# Swapping residues in a nanobody against an Alicyclobacillus DUF6504 protein

The target was a DUF6504 domain-containing protein from Alicyclobacillus.

Target sequence: MGGEEMTKLVYRLIQVEAGGIGEPREFQDGEVSHQIQTVIDHWIEMGEWWNGEGNKQLWRVWTHQGGLFDLECSADARWFIYRVWD

Starting nanobody, numbered sequentially along its chain: QLQLVESGGGLVQAGGSMRLSCAASGSISGRNMGWHRQAPGKQRELVAAIANDATTYDDSVKGRFTISRDNTKNTVYLQMNSLKVEDTAVYYCARARGLYYGGYTYWGQGTQVTVSS

This is the structural model for those sequences.
Amino acid sequence: MGGEEMTKLVYRLIQVEAGGIGEPREFQDGEVSHQIQTVIDHWIEMGEWWNGEGNKQLWRVWTHQGGLFDLECSADARWFIYRVWD
Amino acid sequence: QLQLVESGGGLVQAGGSMRLSCAASGSISGRNMGWHRQAPGKQRELVAAIANDATTYDDSVKGRFTISRDNTKNTVYLQMNSLKVEDTAVYYCARARGLYYGGYTYWGQGTQVTVSS
Repeated sequence: MGGEEMTKLVYRLIQVEAGGIGEPREFQDGEVSHQIQTVIDHWIEMGEWWNGEGNKQLWRVWTHQGGLFDLECSADARWFIYRVWD
Repeated sequence: QLQLVESGGGLVQAGGSMRLSCAASGSISGRNMGWHRQAPGKQRELVAAIANDATTYDDSVKGRFTISRDNTKNTVYLQMNSLKVEDTAVYYCARARGLYYGGYTYWGQGTQVTVSS
């Protein structure tokens, strides 16, 4: 890789407003509210089951401002920004 | 200071086609680039975006619009086919940057697209 990193791993706790099927609709990151315009992917990743962690849900979303994020919802319903596409 | 300059807009008949271009003053290779539009009296909305090979489109334009980029020319394109009067708007090129701290976006000045019936 001879240039800038295209994505950044973040792992920052956020507050998410979800819809009726659990899909994220809006999230707060510091002072900024991001309204989700399109959910383009949703998948499940295994947690560390040997340590008692449940599965994690990942959501790839485009926001109204054009941001692309991977959001993670842990088994205990906490939400994180996992990755930012910059 | 990244600068984005849109071109290619104008008047087109419904059912016609048009290609918008967005020239960037620096490298956009792999970056999150998008096209937004703002119709009179409406909020600016995301039309299409591209980051690496991933793309997304607003439902109202799926199958009609295609976003692409030419990294050697630092240019992003929006090919618009089967245009409808409802597509009339100012179209803005955007680069989203620094979003993990709150979504800073660089905007072009916009190019008018008017679709006549």

All structures and binding outcomes described here were predicted by computer, not measured.

## Round 1: arginine 31 to serine

The binder's Arg31, in CDR1, packed against target Glu4, formed a salt bridge with it and hydrogen-bonded to the Glu5 backbone. With serine adopted there, the target was predicted to be held more weakly.

No reliable pose emerged. Serine probably lacked the reach and charge to engage this acidic stretch, and the starting design remained the current lead.

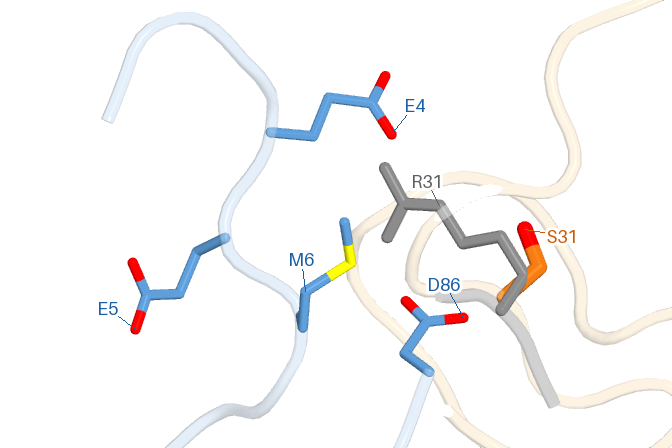
Arginine 31 (gray) to serine (orange), overlaid on the earlier pose, with target Glu4, Glu5, Met6 and Asp86 in blue. Throughout, dashed lines are the polar contacts of just the one model drawn; the discussion ignores those that don't recur across predictions.

## Round 2: threonine 105 to lysine

Thr105, in the binder's CDR3, only grazed target Gln65. Carrying lysine instead, the binder was expected to attach less firmly than the current lead.

The variant could not be placed with confidence and was dropped. So faint an original contact did not explain the loss.

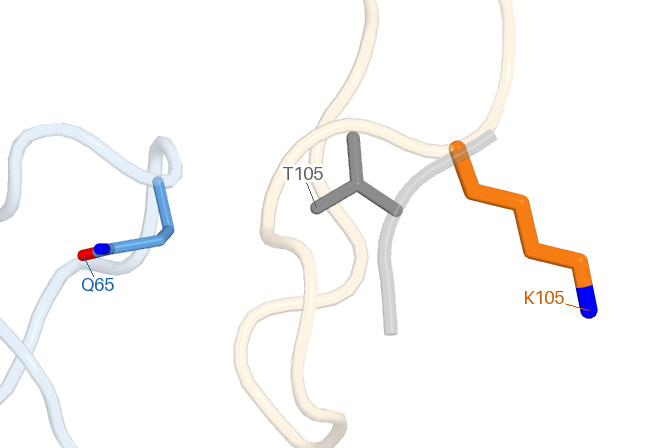
Threonine 105 to lysine, beside target Gln65.

## Round 3: alanine 96 to tyrosine

Ala96, also in CDR3, brushed target Gly66, Gly67 and Asp86. The predicted outcome for tyrosine, compared with the current lead, was a loss.

Its binding position was uncertain, perhaps because a large ring could not fit where a methyl group had sat. Alanine stayed.

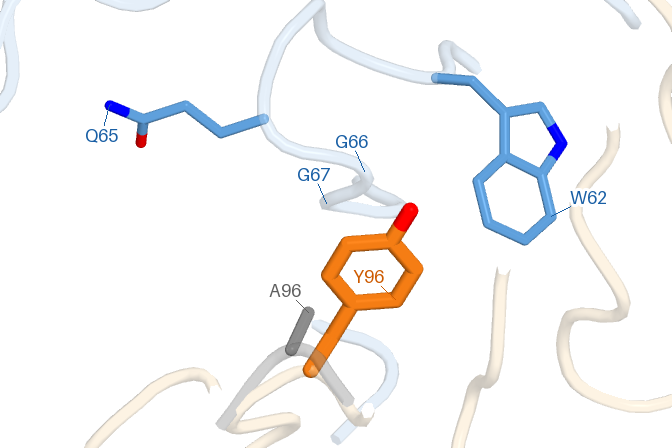
Alanine 96 to tyrosine, overlaid on the earlier pose, with target Trp62, Gln65, Gly66 and Gly67.

## Round 4: aspartate 58 to asparagine

The binder's Asp58, in CDR2, hydrogen-bonded to target Gln37. What asparagine did, basically, was reduce predicted binding.

No dependable complex was obtained, and the swap was discarded. Asparagine keeps aspartate's size but loses its charge and replaces an acceptor oxygen with a donor group, either of which may have mattered.

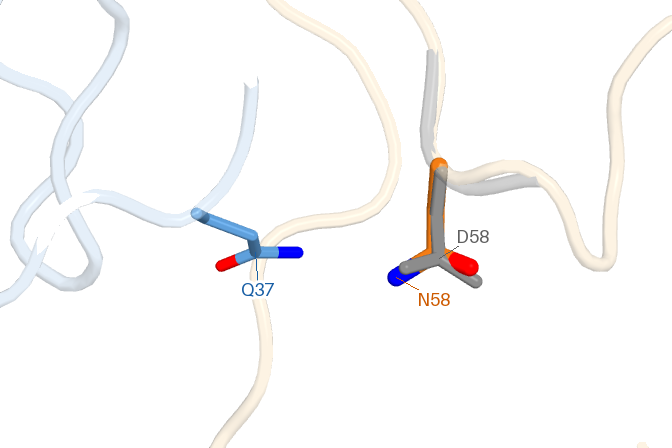
Aspartate 58 to asparagine, overlaid on the earlier pose, with target Gln37.

## Round 5: tyrosine 100 to aspartate

Tyr100 of CDR3 rested against target Val10 and Arg12. The model's output for aspartate was essentially unaltered binding.

Asp100 formed a salt bridge with target Lys8, while binder Leu99 gained packing on target Val84. These contacts may have offset the missing ring, but the swap was not kept.

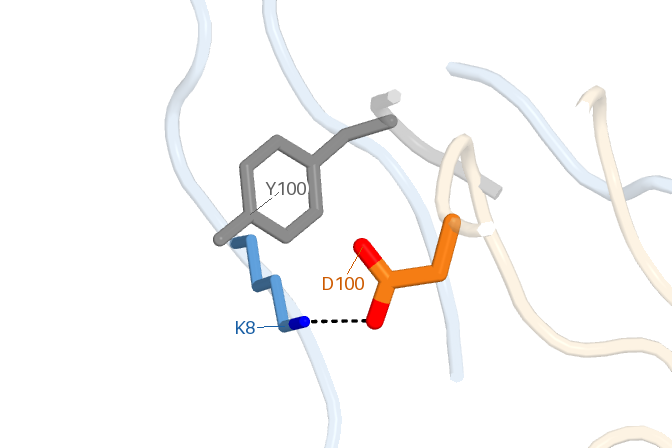
Tyrosine 100 to aspartate near target Lys8, with the old binder overlaid on the new pose.

## Round 6: arginine 31 to alanine

This swap returned to binder Arg31, the partner of target Glu4 and Glu5. With alanine adopted, the predicted hold on the target was weaker.

As with serine, the pose was unresolved. Both results suggested that a short, neutral side chain could not replace arginine here, so it was retained.

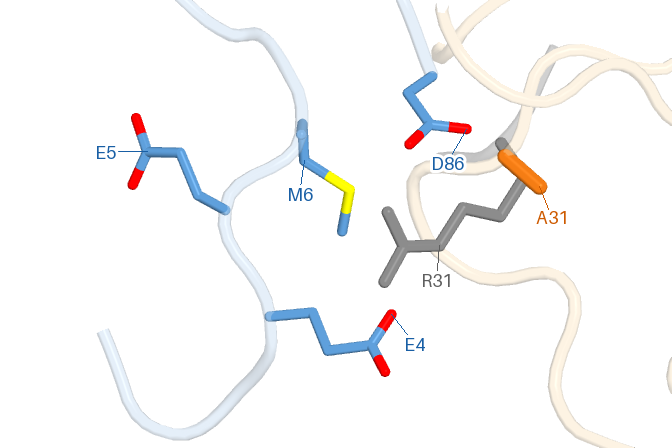
Arginine 31 to alanine, overlaid on the earlier pose, with target Glu4, Glu5, Met6 and Asp86.

## Round 7: leucine 99 to glutamate

Leu99 of CDR3 lay against target Phe69. Carrying glutamate, the binder was predicted to attach about as firmly as the current lead.

Glu99 only skimmed target Lys8, Val10, Arg12 and Val84, and binder His36 lost its packing on target Gln65. The nearby positive charges may have compensated. The current lead was unchanged.

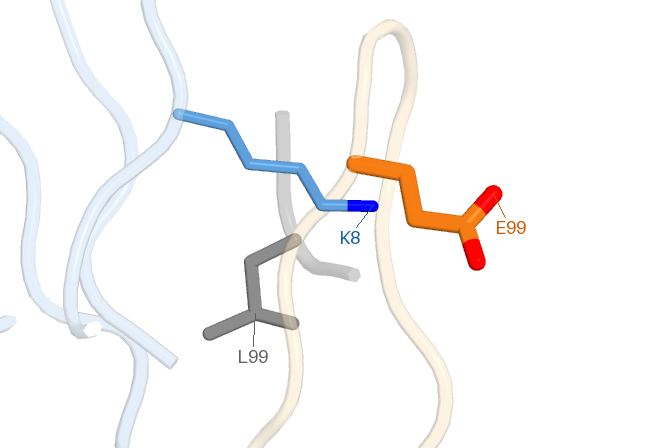
Leucine 99 to glutamate near target Lys8, with the old binder overlaid on the new pose.

## Round 8: alanine 54 to isoleucine

Ala54, in the binder's CDR2, scarcely reached target Trp62. Against the current lead, the computed outcome for isoleucine was a gain.

Ile54 packed against target Trp62, Leu68 and Trp85, and binder Ala51 also reached Trp85. Covering this hydrophobic patch apparently outweighed losses elsewhere: binder Arg31 gave up its packing on target Glu4 and its hydrogen bond to Glu5, and binder Leu46 lost its backbone bond to target Gln37. This variant became the current lead.

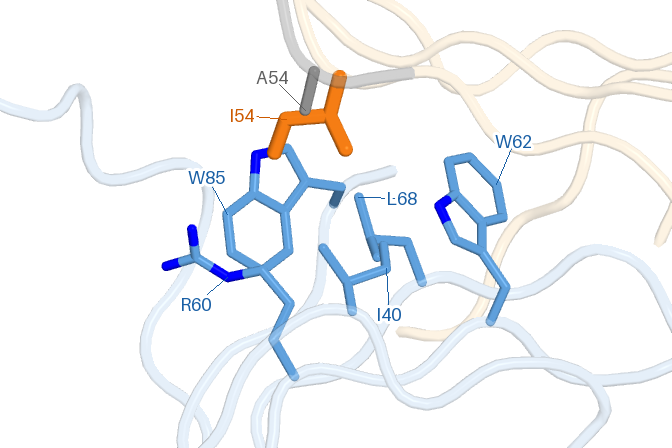
Alanine 54 to isoleucine, with target Ile40, Arg60, Trp62, Leu68 and Trp85.

## Round 9: alanine 51 to tyrosine

Ala51 of CDR2 now sat against target Trp62 and Trp85. In essence, tyrosine reduced modelled binding.

Tyr51 touched both tryptophans and target Leu68, but binder Ile54 lost Leu68. Binder Arg31 and His36 also stopped packing on target Asp86 and Gln65, respectively. The ring probably crowded an already filled patch, and alanine was kept.

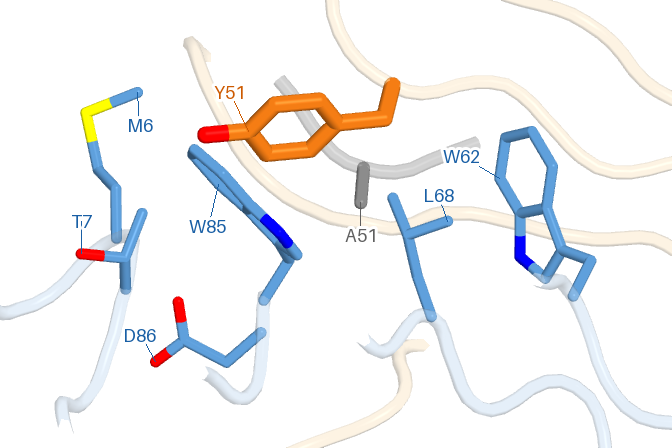
Alanine 51 to tyrosine, with target residues including Trp62, Leu68, Trp85 and Asp86.

## Round 10: isoleucine 50 to methionine

Ile50 of CDR2 made only glancing contact with target Trp62. For methionine, the model returned roughly unchanged binding.

Met50 touched Trp62 just as lightly, while packing lapsed between binder Arg31 and target Asp86 and between binder Ala51 and target Trp62. A hydrophobic residue of similar size seemed tolerable, but was not carried forward.

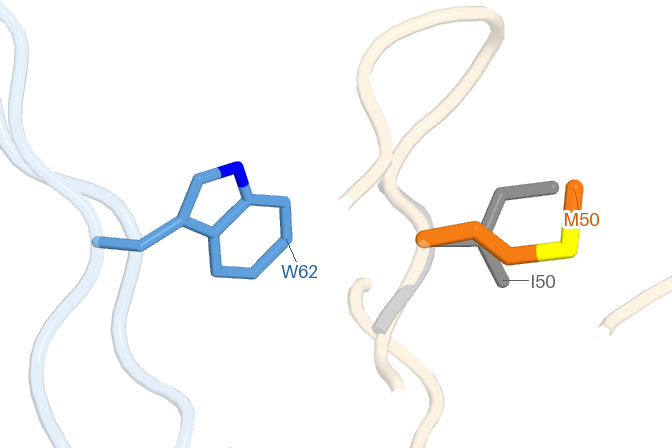
Isoleucine 50 to methionine, beside target Trp62.

## Round 11: asparagine 32 to lysine

The binder's Asn32, in CDR1, packed against target Trp62, hydrogen-bonded to the backbones of Gly66 and Trp85, and shared a backbone-to-backbone bond with Asp86. With lysine adopted, the target was predicted to be held far more weakly.

No trustworthy pose remained. Asparagine's compact amide can both donate and accept hydrogen bonds, a role that long, charged lysine probably could not fill. Asn32 stayed.

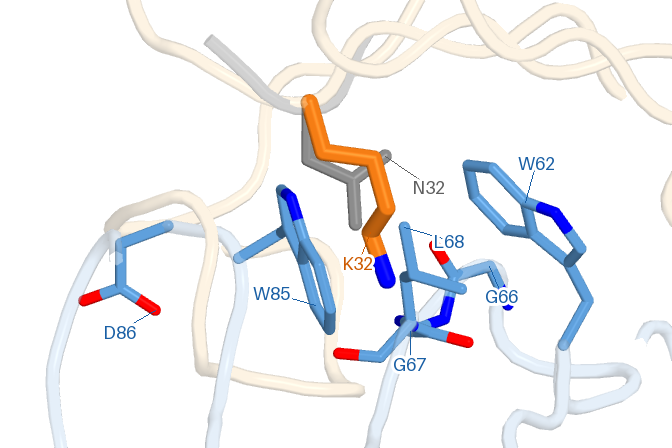
Asparagine 32 to lysine, overlaid on the earlier pose, with target residues including Trp62, Gly66, Trp85 and Asp86.

## Round 12: arginine 97 to isoleucine

Arg97 of CDR3 formed a salt bridge with target Asp86. Carrying isoleucine, the binder was expected to attach with about equal firmness.

Ile97 hardly touched Asp86, and binder His36 and Leu99 lost packing on target Gln65 and Lys8, respectively. However, binder Asn32 gained packing on Asp86, while binder Tyr100 packed against target Val84 and bonded through its backbone to Arg12. The changes apparently cancelled, and arginine was retained.

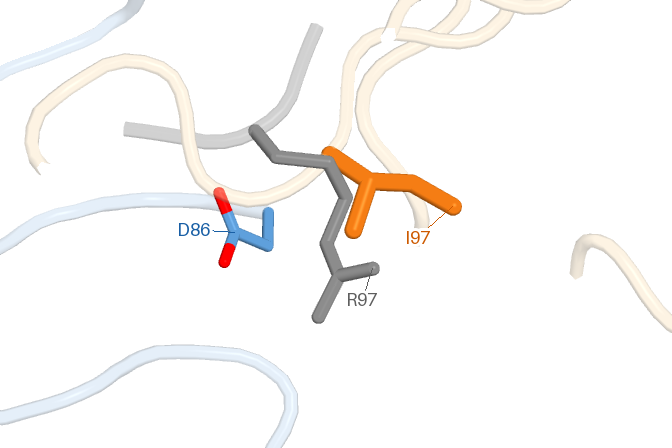
Arginine 97 to isoleucine, beside target Asp86.

## Round 13: alanine 96 to tyrosine, alongside Ile54

In the current lead, binder Ala96 lightly touched target Gln65, Gly66, Gly67, Trp85 and Asp86. The predicted outcome for tyrosine in this setting was a large loss.

Again the variant had no convincing placement and was dropped. The repeat supported the inference that this position left little room for a ring.

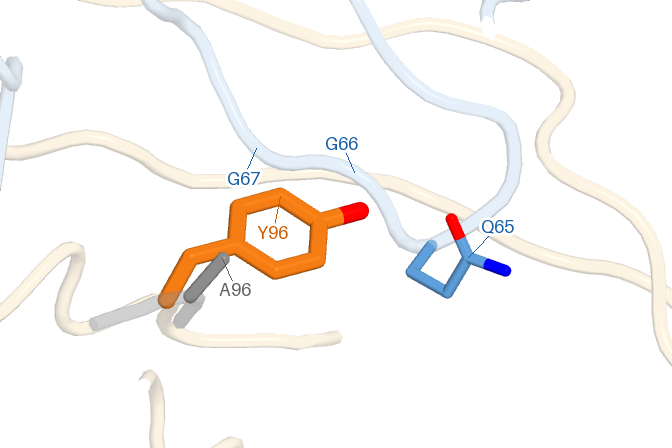
Alanine 96 to tyrosine, overlaid on the earlier pose, with target Gln65, Gly66 and Gly67.

## Round 14: leucine 99 to histidine

Binder Leu99 now packed against target Lys8 and hydrogen-bonded through its backbone to Asp86. What histidine did, basically, was lower predicted binding.

His99 merely brushed target Val84. Binder Ala51, Ile54 and Tyr101 lost packing on target Trp85, Leu68 and Arg12, respectively, although binder Arg31, Leu46 and Tyr100 regained earlier contacts. Since glutamate had been tolerated in the starting design, the cost may have come from this wider rearrangement more than from losing leucine itself. The swap was rejected.

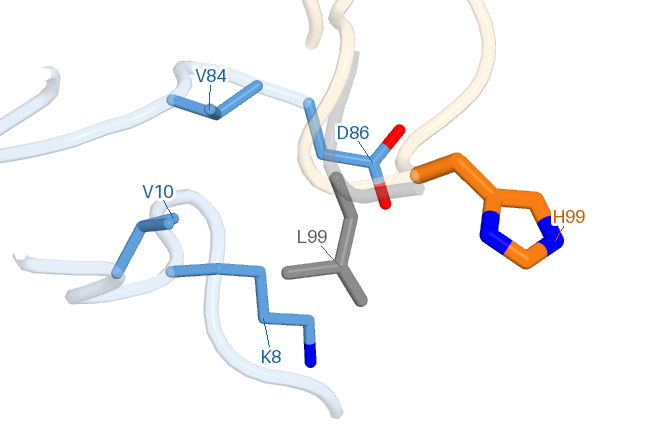
Leucine 99 to histidine, with target Lys8, Val10, Val84 and Asp86.

## Round 15: glycine 98 to tyrosine

Gly98 of CDR3 offered a backbone hydrogen bond to target Asp86. The model's output for tyrosine was improved binding.

Tyr98 packed against target Val10, Phe69 and Val84, hydrogen-bonded to Arg12 and Asp29, and bonded through its backbone to Lys8. Tyrosine likely suited this site by pairing a hydrophobic ring with a polar tip. Binder Asn32 traded its backbone bond with target Asp86 for packing, while binder Leu99 and Tyr101 lost their packing on target Lys8 and Arg12. The swap joined Ile54 in the current lead.

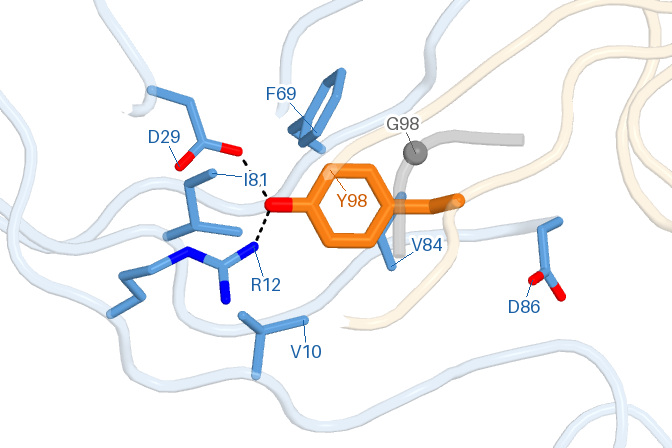
Glycine 98 to tyrosine, with target residues including Val10, Arg12, Asp29, Phe69 and Val84.

## Round 16: isoleucine 50 to tyrosine

Binder Ile50 still only grazed target Trp62. With tyrosine adopted, the modelled hold on the target was far weaker.

The complex could not be confidently modelled, and the swap was abandoned. Given that methionine was tolerated, this side chain may have supported the nanobody's own fold, in a space too tight for a rigid ring.

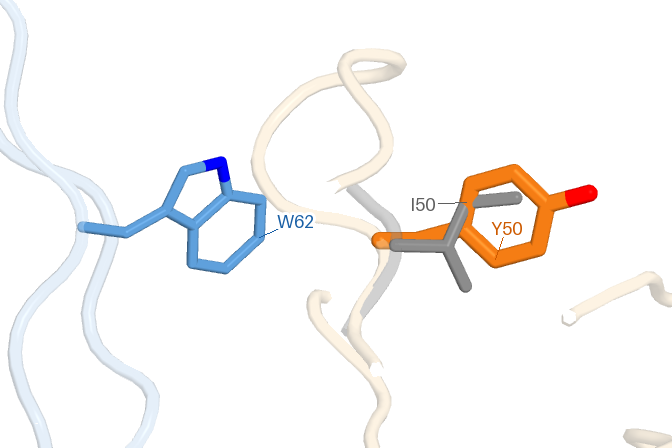
Isoleucine 50 to tyrosine, overlaid on the earlier pose, with target Trp62.

## Round 17: glycine 103 to leucine

Gly103 of CDR3 had no consistent contact with the target. Carrying leucine, the binder was predicted to attach more firmly.

Leu103 settled against target His34, Gln65 and Gly67. Binder Arg31 gained a hydrogen bond to the backbone of target Asp86, and binder Tyr98 gained packing on that residue. Leucine probably covered surface that glycine could not reach, and it was added to the current lead.

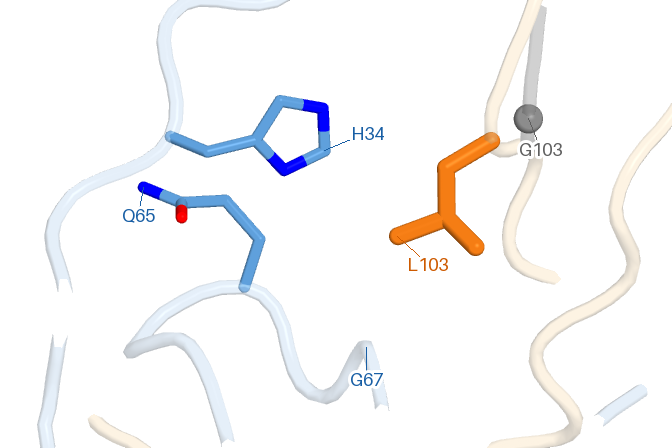
Glycine 103 to leucine, with target His34, Gln65 and Gly67.

## Round 18: glycine 30 to valine

Gly30 of CDR1 lay just within reach of target Met6 and Asp86. Relative to the current lead, the computed outcome for valine was a loss.

Val30 packed against target Glu4, Glu5 and Met6, but binder Arg31 lost its bond to the backbone of target Asp86. The loop may have needed glycine's flexibility more than extra contact, so glycine stayed.

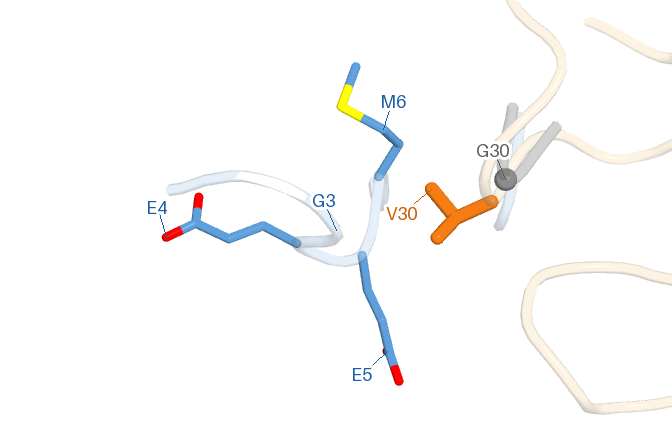
Glycine 30 to valine, with target Gly3, Glu4, Glu5 and Met6.

## The resulting design

The best design combined alanine 54 to isoleucine, glycine 98 to tyrosine and glycine 103 to leucine. It was predicted to bind far better than the start, with a confidently modelled interface.

Final sequence: QLQLVESGGGLVQAGGSMRLSCAASGSISGRNMGWHRQAPGKQRELVAAIANDITTYDDSVKGRFTISRDNTKNTVYLQMNSLKVEDTAVYYCARARYLYYGLYTYWGQGTQVTVSS

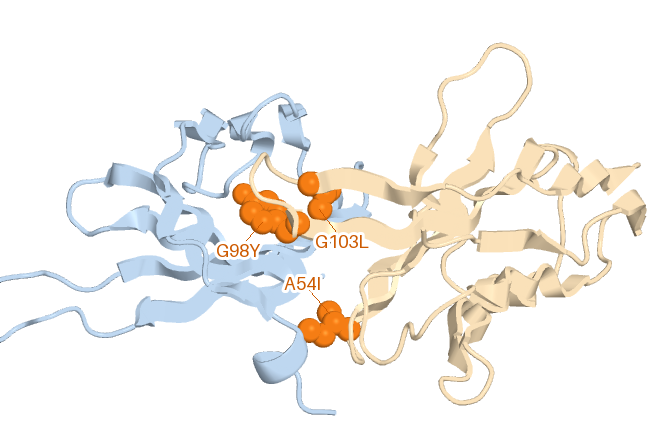
The whole final complex, with the target pale blue, the binder pale orange, and binder Ile54, Tyr98 and Leu103 as orange spheres.

## What this target wanted from a binder

The predictions favored hydrophobic cover over target Trp62, Leu68 and Trp85, supplied by a branched side chain at binder position 54 beside small Ala49 and Ala51. Nearby, they favored the compact amide of binder Asn32, bonded to the target backbone. Binder Thr56, never varied, also packed on Trp62 and hydrogen-bonded to target Gln37 and Thr38.

In CDR3, they favored an aromatic ring with a polar tip at position 98, spanning target Val10, Phe69, Val84, Arg12 and Asp29, and an aliphatic side chain at 103 against target His34, Gln65 and Gly67. Binder positions 97, 99 and 100 each tolerated a change of charge before Tyr98 was added. Binder Arg31 and Asp58 were preferred to their tested replacements in the starting design.

The predictions argued against tyrosine at binder positions 50, 51 and 96, lysine at 32 and 105, histidine at 99 and valine at 30. Every predicted gain came from enlarging a glycine or alanine, but so did several losses: added bulk appeared to help only where it reached open target surface without crowding its neighbors or straining a loop.